# Editing a minibinder against a DUF6985 domain-containing protein

The surface this binder covers is made mostly of loops, with a little strand and helix, and it mixes charged side chains with aromatic and aliphatic ones. It belongs to a DUF6985 domain-containing protein from Eubacteriales. None of these binders has been made or assayed: every structure and every effect on binding is a prediction.

Target sequence: MENICVDTVFGKMSYKHRWIKEQIITLFEKEWKVTIAAKAYSGKKITEEQRISYSSFMNREKEMQNIIAEELLSYISSEKLCIDNEIKSYEQLAKIVNPKTILFKQDGTTIVLFDSELDQEHGIAVKLFPEVAVGVQDLFL

Starting binder, 71 residues: GQEEEDDEAERRVERFLARLPPDSPERRELLRPFRLWIALLMSEALGSRRGRRAQAEALREVRRIVRRILQ

In silico complex, binder last:
């Protein structure tokens, strides 16, 4: 409860297993309230690599939005996760995937975690840094 | 407290994973329950209390696999 920091880049965060805060982001031309989580063990501070990745995400927000959408569309298609119809648009994406968390690991690795009705058991994740990849959440945690 | 114990456990498993060959079946086998445990810890950090039993089960599986690898 009393574990709070004000980081020069992340701003005010509270600690519970990770440094966390809530933040509104835009994906699929819609606003989402997500958790920003910076991985750190108890008593440890946010790393410079995490700060760099968070700043990069925020400074390139529109680019990141487009990358995430394109990777999800490609992933859903190539894995045939939605056999009944082809998912092609942001409106369709927004109905079937739900961004929940952006995780920043100590080395700056950045992963967006999604809940999805298409894979409720494993979820979907899009890694943005250091390189782009998409798959089930287990691959990236 | 429990949070400190969880952080210590996470650190120890990560150190152990770092010593395994990156593409070994042992590493892959260990990563699955470990990542589940981490996901459940993150869910708790967001205020959910559901999953405490699942957390314990995932951590027990992680520890079981570690012990088997070390024998």

At the start, the binder's first helix lies along target Tyr15, His17, Arg18, Lys39, Tyr41 and Ser42. Its second helix reaches target His17, Asp138 and Leu141, and a loop follows. Each variant is compared with the reference, the best design so far. All edits are in the binder.

## L31A

Problem: What happens when Leu31, in the second helix, shrinks to alanine?

Solution: Predicted affinity is higher, and this variant becomes the reference. Leu31 has no stable contact with the target, whereas Ala31 rests against target Asp138. Binder Arg32 also reaches target Glu121, while binder Ala45 leaves target Lys16. The smaller side chain probably lets the helix settle closer.

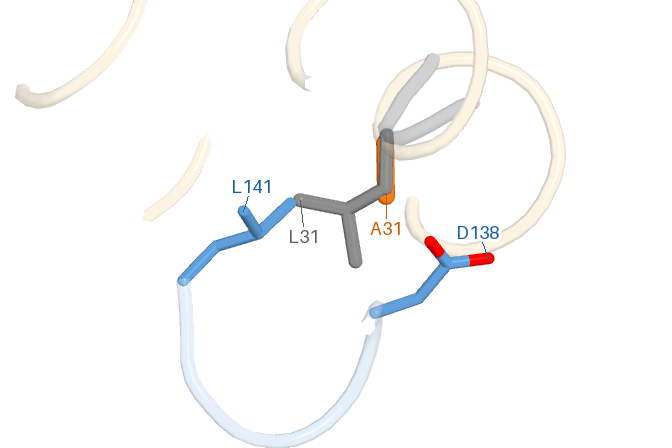
L31A near target Asp138 and Leu141, with the old binder laid onto the new pose; in close-ups the old side chain is gray, the new one orange and target residues blue. These views use one predicted model apiece and draw its polar contacts as dashes; some don't hold up in repeat predictions, and the text doesn't count them.

## R32D

Problem: How does reversing the charge of Arg32, in the second helix, affect binding?

Solution: R32D is expected to reduce affinity. Arg32 lies against target Glu121 and forms a salt bridge with it, but Asp32 makes no lasting contact. The binder shifts, and its Arg35 loses target Gln137, Asp138 and Leu141. A short, negative side chain seems a poor match for this acidic patch.

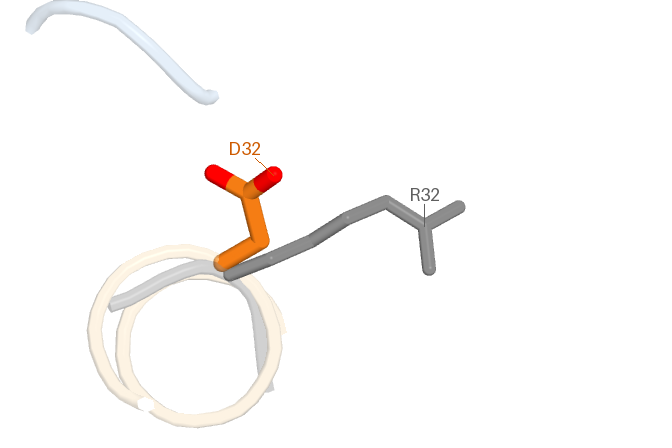
R32D, with the old binder laid onto the new pose and no target residue close enough to draw.

## M42P

Problem: What does proline do in place of Met42, late in the second helix?

Solution: The variant comes out behind in the prediction. Met42 leans on target Arg18; with proline, the binder has no reliable placement. Proline lacks methionine's reach and cannot donate a backbone hydrogen bond, so it may both remove a contact and distort the helix.

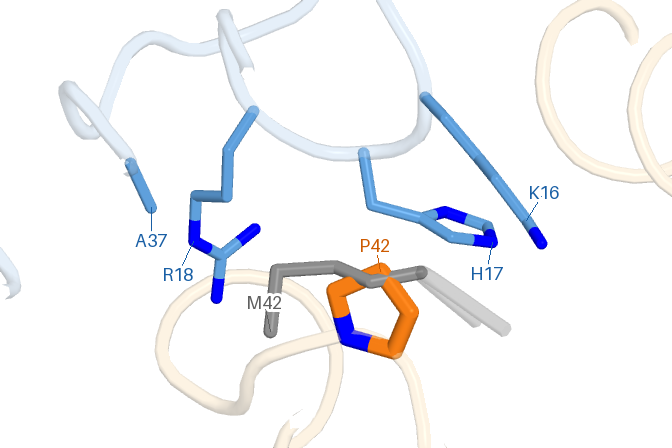
M42P with target Lys16, His17, Arg18 and Ala37.

## R32W

Problem: How does the binder respond to tryptophan at position 32?

Solution: Predicted binding is weaker. Arg32's pairing with target Glu121 gives way to an uncertain complex. Since aspartate also falls behind, the position appears to favor a long, flexible, positive side chain over either an acid or a bulky ring.

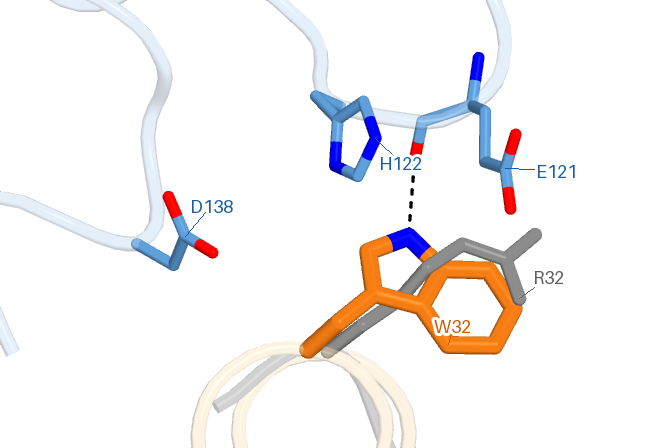
R32W with target Glu121, His122 and Asp138.

## R19A and E44P

Problem: What follows from alanine at Arg19, in the first helix, together with proline at Glu44, in the loop?

Solution: The pair is expected to enhance affinity, and both edits join the reference. Position 19 has no persistent target contact before or after, and position 44 only grazes target Lys16 either way. Elsewhere, binder Phe34 gains contact with target Leu141, while salt bridges from binder Glu10 to target Lys39 and binder Arg32 to target Glu121 disappear. Proline may stiffen the loop, but neither edit can be credited alone.

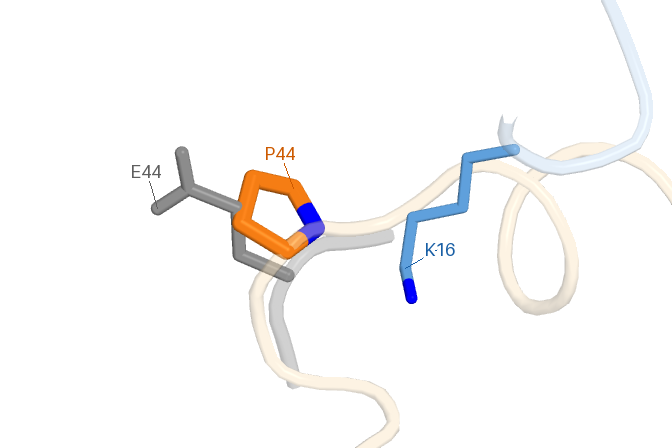
E44P with target Lys16.

## E14F and R28T

Problem: What if Glu14, in the first helix, becomes phenylalanine and Arg28, in the second, becomes threonine?

Solution: Predicted affinity is much lower. Glu14 forms a salt bridge with target Lys39 and a hydrogen bond with target Tyr41, whereas Arg28 has no regular partner. The variant cannot be placed with confidence. Phenylalanine can make neither of those bonds, which is a plausible cause, though the edits are not separated.

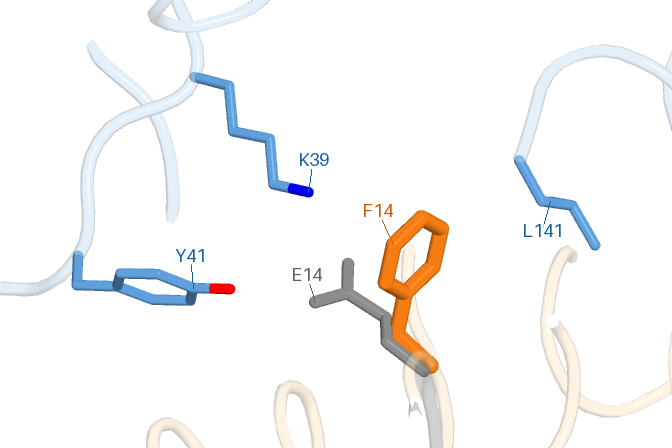
E14F with target Lys39, Tyr41 and Leu141, the variant laid onto the earlier design's pose.

## E5L and S43A

Problem: How does leucine at Glu5, in the first helix, combine with alanine at Ser43, in the loop?

Solution: This variant comes out far behind in the prediction. Position 5 stays off the interface, and position 43 just brushes target Lys16 before and after. Binder Glu3 and Asp6 gain contact with target His17, and Glu3 also with target Tyr15. However, hydrogen bonds vanish from binder Asp7 to target Ser42, binder Glu10 to target His17, and binder Arg27 to the backbone of target Asp138. The effect looks indirect.

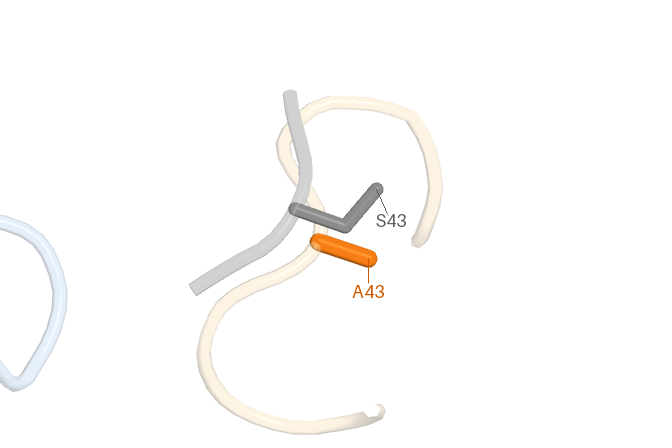
S43A, with no target residue close enough to draw.

## S43A

Problem: What does the loop edit S43A do by itself?

Solution: Predicted binding is much weaker, so E5L is not needed for such a drop. The faint contact with target Lys16 disappears and the binder moves. Its Asp6 meets target His17, but its Asp7, Arg27 and Arg32 lose hydrogen bonds to target Ser42, Asp138 and Glu121, respectively. The serine hydroxyl may help shape the binder's own loop.

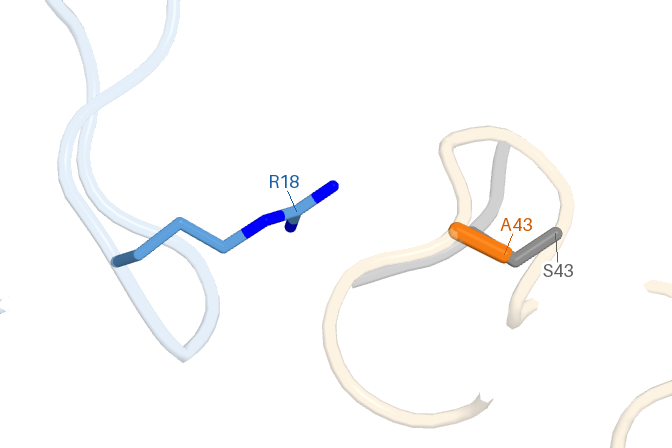
S43A with target Arg18, the old binder laid onto the new pose.

## E10D and R12E

Problem: What comes of shortening Glu10 to aspartate while reversing the charge of Arg12, both in the first helix?

Solution: Together they are expected to reduce affinity sharply. Glu10 hydrogen-bonds to target His17 and forms a salt bridge with target Arg18, while Arg12 holds no stable target contact. No dependable binding arrangement emerges for the variant. Aspartate may fall short of its partners, but this pair cannot show which edit matters.

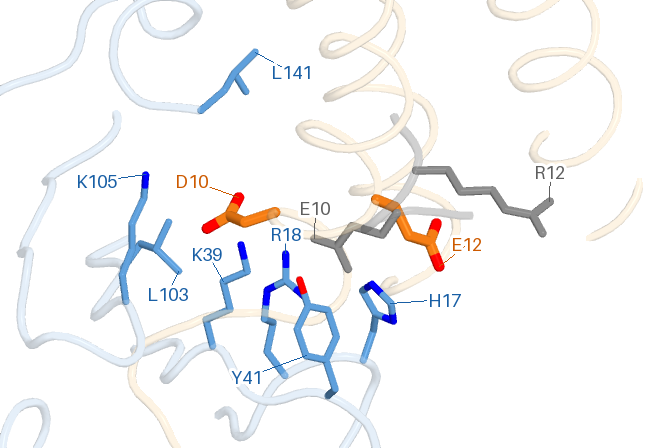
E10D and R12E with target His17, Arg18, Lys39, Tyr41, Leu103, Lys105 and Leu141, the variant laid onto the earlier design's pose.

## S43D and P44L

Problem: What happens when the loop takes aspartate at Ser43 and leucine at Pro44?

Solution: Predicted affinity is far lower. Asp43 loses serine's marginal contact with target Lys16, despite their opposite charges, and Leu44 skims that lysine as proline does. Binder Glu3 and Asp6 gain contacts with target His17, but binder Asp7, Glu10 and Arg27 lose hydrogen bonds to target Ser42, His17 and Asp138, respectively. The resemblance to the S43A variants suggests that loop shape influences how both helices sit, though either edit could contribute.

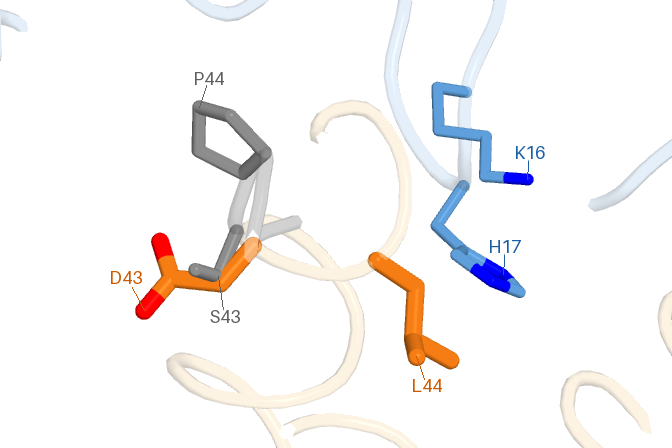
P44L and S43D with target Lys16 and His17, the old binder laid onto the new pose.

## E10D

Problem: How does aspartate at position 10 fare alone?

Solution: It comes out far behind in the prediction, even without R12E. Where Glu10 engages target His17 and Arg18, the Asp10 variant has no trustworthy placement. The charge is the same and the side chain is one methylene shorter, so reach and geometry probably matter here.

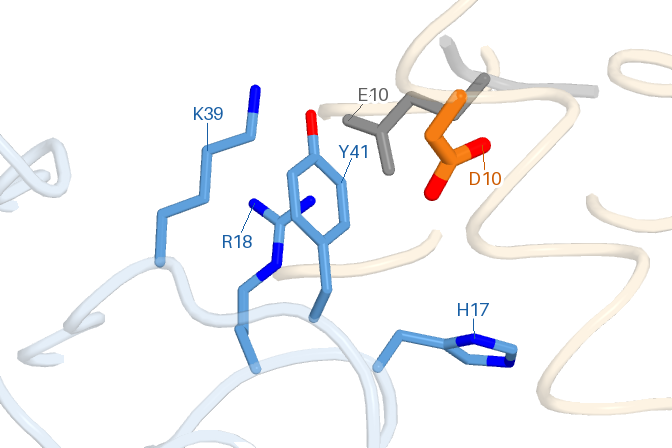
E10D with target His17, Arg18, Lys39 and Tyr41.

## R35Q

Problem: What is the effect of glutamine in place of Arg35, in the second helix?

Solution: R35Q is expected to reduce affinity greatly. Arg35 forms a salt bridge with target Asp138, hydrogen-bonds to target Gln137 and the backbone of Glu121, and lies against target Gln137 and Leu141. Gln35 keeps only the Leu141 contact. Binder Asp7 and Glu10 also lose hydrogen bonds to target Ser42 and His17, and binder Phe34 leaves target Leu141. Arginine's length and charged tip seem to anchor the wider interface.

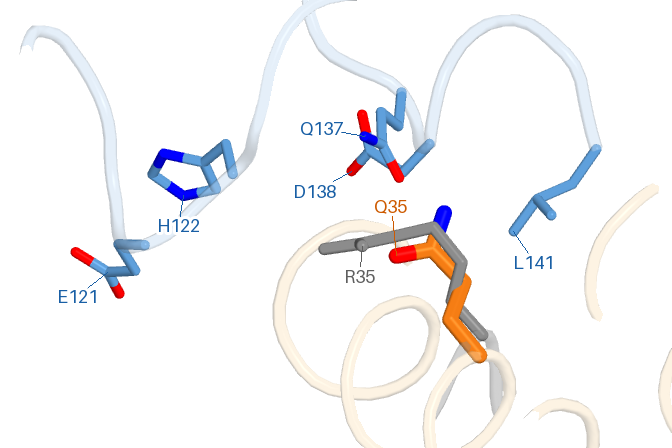
R35Q with target Glu121, His122, Gln137, Asp138 and Leu141.

## D6N

Problem: What if Asp6, in the first helix, becomes asparagine?

Solution: Predicted binding is stronger, and D6N is carried into the reference. Both side chains only graze target His17, so the contacts do not explain the gain. Removing a negative charge from this very acidic stretch might ease repulsion within the helix.

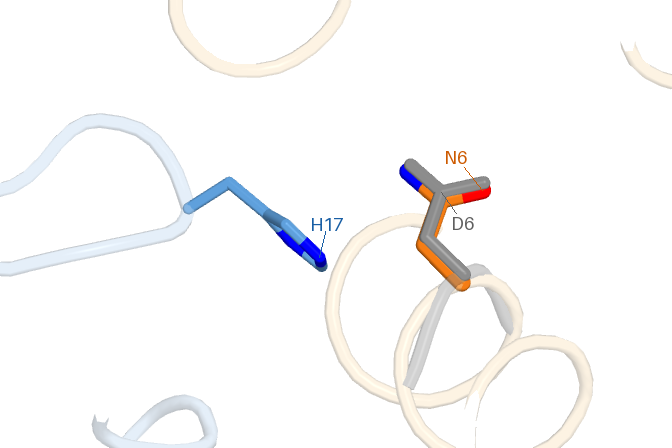
D6N with target His17.

## R28K and L41F

Problem: How does the second helix respond to lysine at Arg28 and phenylalanine at Leu41?

Solution: Predicted affinity is much lower. In the reference, Arg28 lightly touches target Asp138 and Leu41 sits against target His17. The variant's position on the target is uncertain. A rigid ring could crowd the histidine, although the lysine may share responsibility.

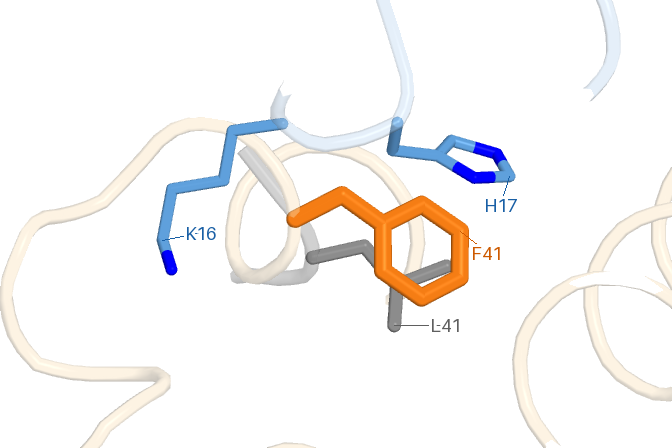
L41F with target Lys16 and His17, the variant laid onto the earlier design's pose.

## E10Q and A31D

Problem: What results from glutamine at Glu10, in the first helix, plus aspartate at Ala31, in the second?

Solution: Predicted binding is far weaker. Glu10 normally engages target His17 and Arg18, and Ala31 adjoins target Asp138, but this variant finds no convincing fit. Glutamine keeps the length without the charge for a salt bridge, while Asp31 would set one acid beside another. Either could account for the loss.

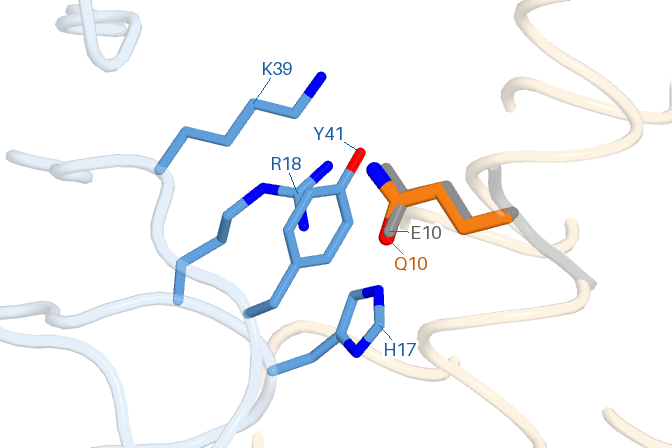
E10Q with target His17, Arg18, Lys39 and Tyr41, the variant laid onto the earlier design's pose.

## E3R

Problem: What does arginine do in place of Glu3, near the start of the first helix?

Solution: The variant comes out far behind in the prediction. Glu3 rests on target Ser42, and with Arg3 the complex is no longer well defined. That modest contact hardly explains the drop. A positive charge may suit neither the helix's amino end nor the lysines and arginine of the nearby target loops.

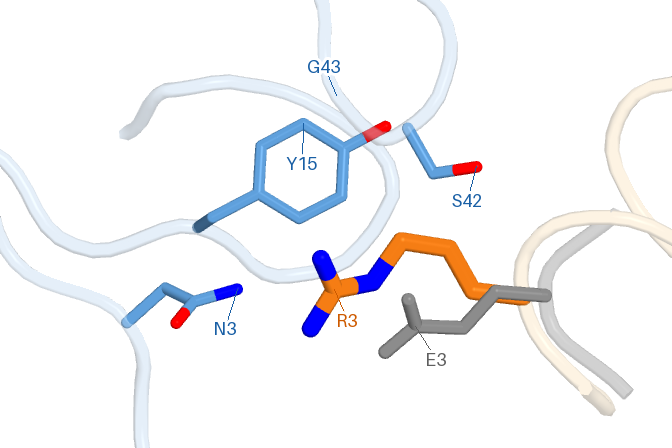
E3R with target Asn3, Tyr15, Ser42 and Gly43, the variant laid onto the earlier design's pose.

## E10D and S43A

Problem: How do E10D in the first helix and S43A in the loop behave together?

Solution: They are expected to reduce affinity substantially. Glu10's bonds to target His17 and Arg18 and Ser43's slight contact with target Lys16 give way to an unreliable placement. This agrees with each edit's separate result on the previous reference.

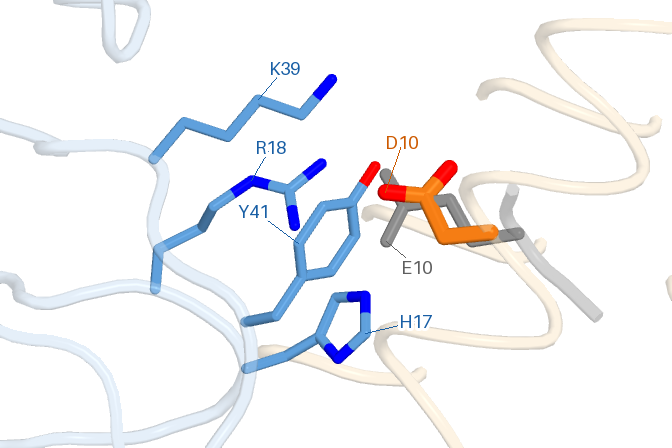
E10D with target His17, Arg18, Lys39 and Tyr41, the variant laid onto the earlier design's pose.

## S43A with Asn6 in place

Problem: What does S43A alone do now that the reference carries Asn6?

Solution: Predicted affinity is again much lower. Alanine brushes target Lys16 just as serine does, so the contacts offer no explanation. A role for the hydroxyl within the binder remains plausible.

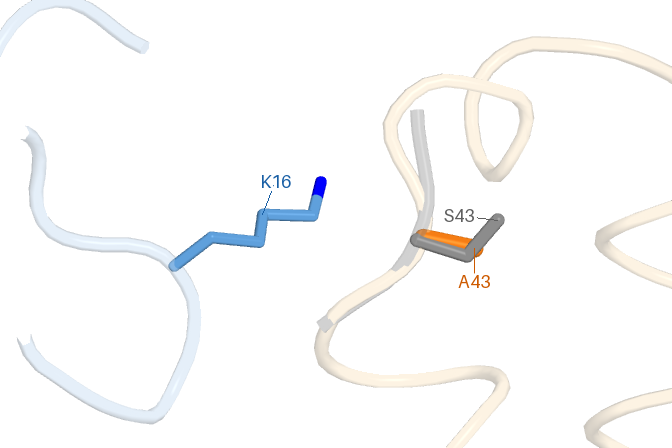
S43A with target Lys16.

## E3R and E10D

Problem: What happens when the first helix carries both E3R and E10D?

Solution: Predicted binding is far weaker. The reference has Glu3 against target Ser42 and Glu10 bonded to target His17 and Arg18, while the variant cannot be positioned reliably. Each edit has the same effect separately, and neither appears to compensate for the other.

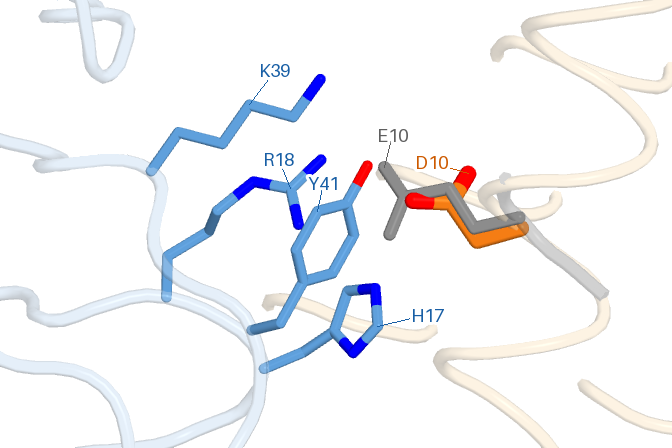
E10D with target His17, Arg18, Lys39 and Tyr41, the variant laid onto the earlier design's pose.

## The final design and what the target wants

The best design carries D6N, R19A, L31A and E44P. It comes out far ahead of the start in the prediction, with a confidently modelled interface.

Final binder: GQEEENDEAERRVERFLAALPPDSPERRELARPFRLWIALLMSPALGSRRGRRAQAEALREVRRIVRRILQ

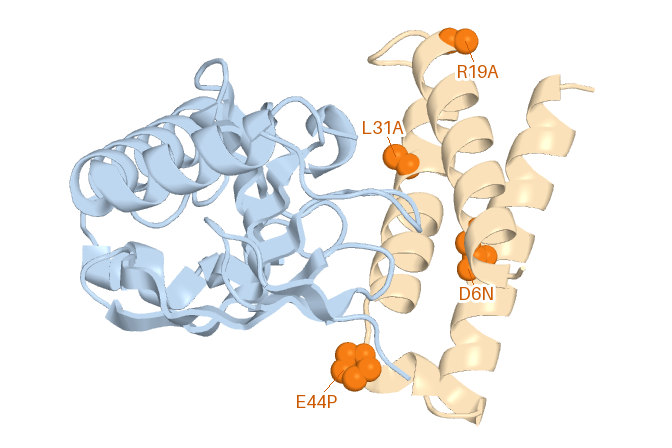
The whole final complex, with the target pale blue, the binder pale orange and the side chains that differ from the start as orange spheres.

On the first helix, the predictions favor acidic side chains with enough reach. Binder Glu10 serves target His17 and Arg18, and Glu3 lies on target Ser42. Glu14 pairs with target Lys39 and Tyr41, though it is only edited alongside another position. Binder Asp7 and Arg11, never edited, flank target Tyr41, and Asp7 also bonds to target Ser42. At the edge, neutral Asn6 is preferred to aspartate.

On the second helix, they favor arginines facing the target's acidic patch: Arg35 at target Gln137 and Asp138, and Arg32 at target Glu121, with the unedited Arg27 bonding to the backbone of target Asp138. A small Ala31 fits beside that aspartate. Nonpolar side chains complete the modelled interface, with binder Phe34 on target Leu141, Ile38 and Leu41 on target His17, and Met42 on target Arg18.

The predictions argue against shortening binder Glu10, reversing the charge of Glu3, replacing Arg32 or Arg35, and putting proline at position 42. They also favor keeping binder Ser43, which matters far more than its faint contact with the target would suggest.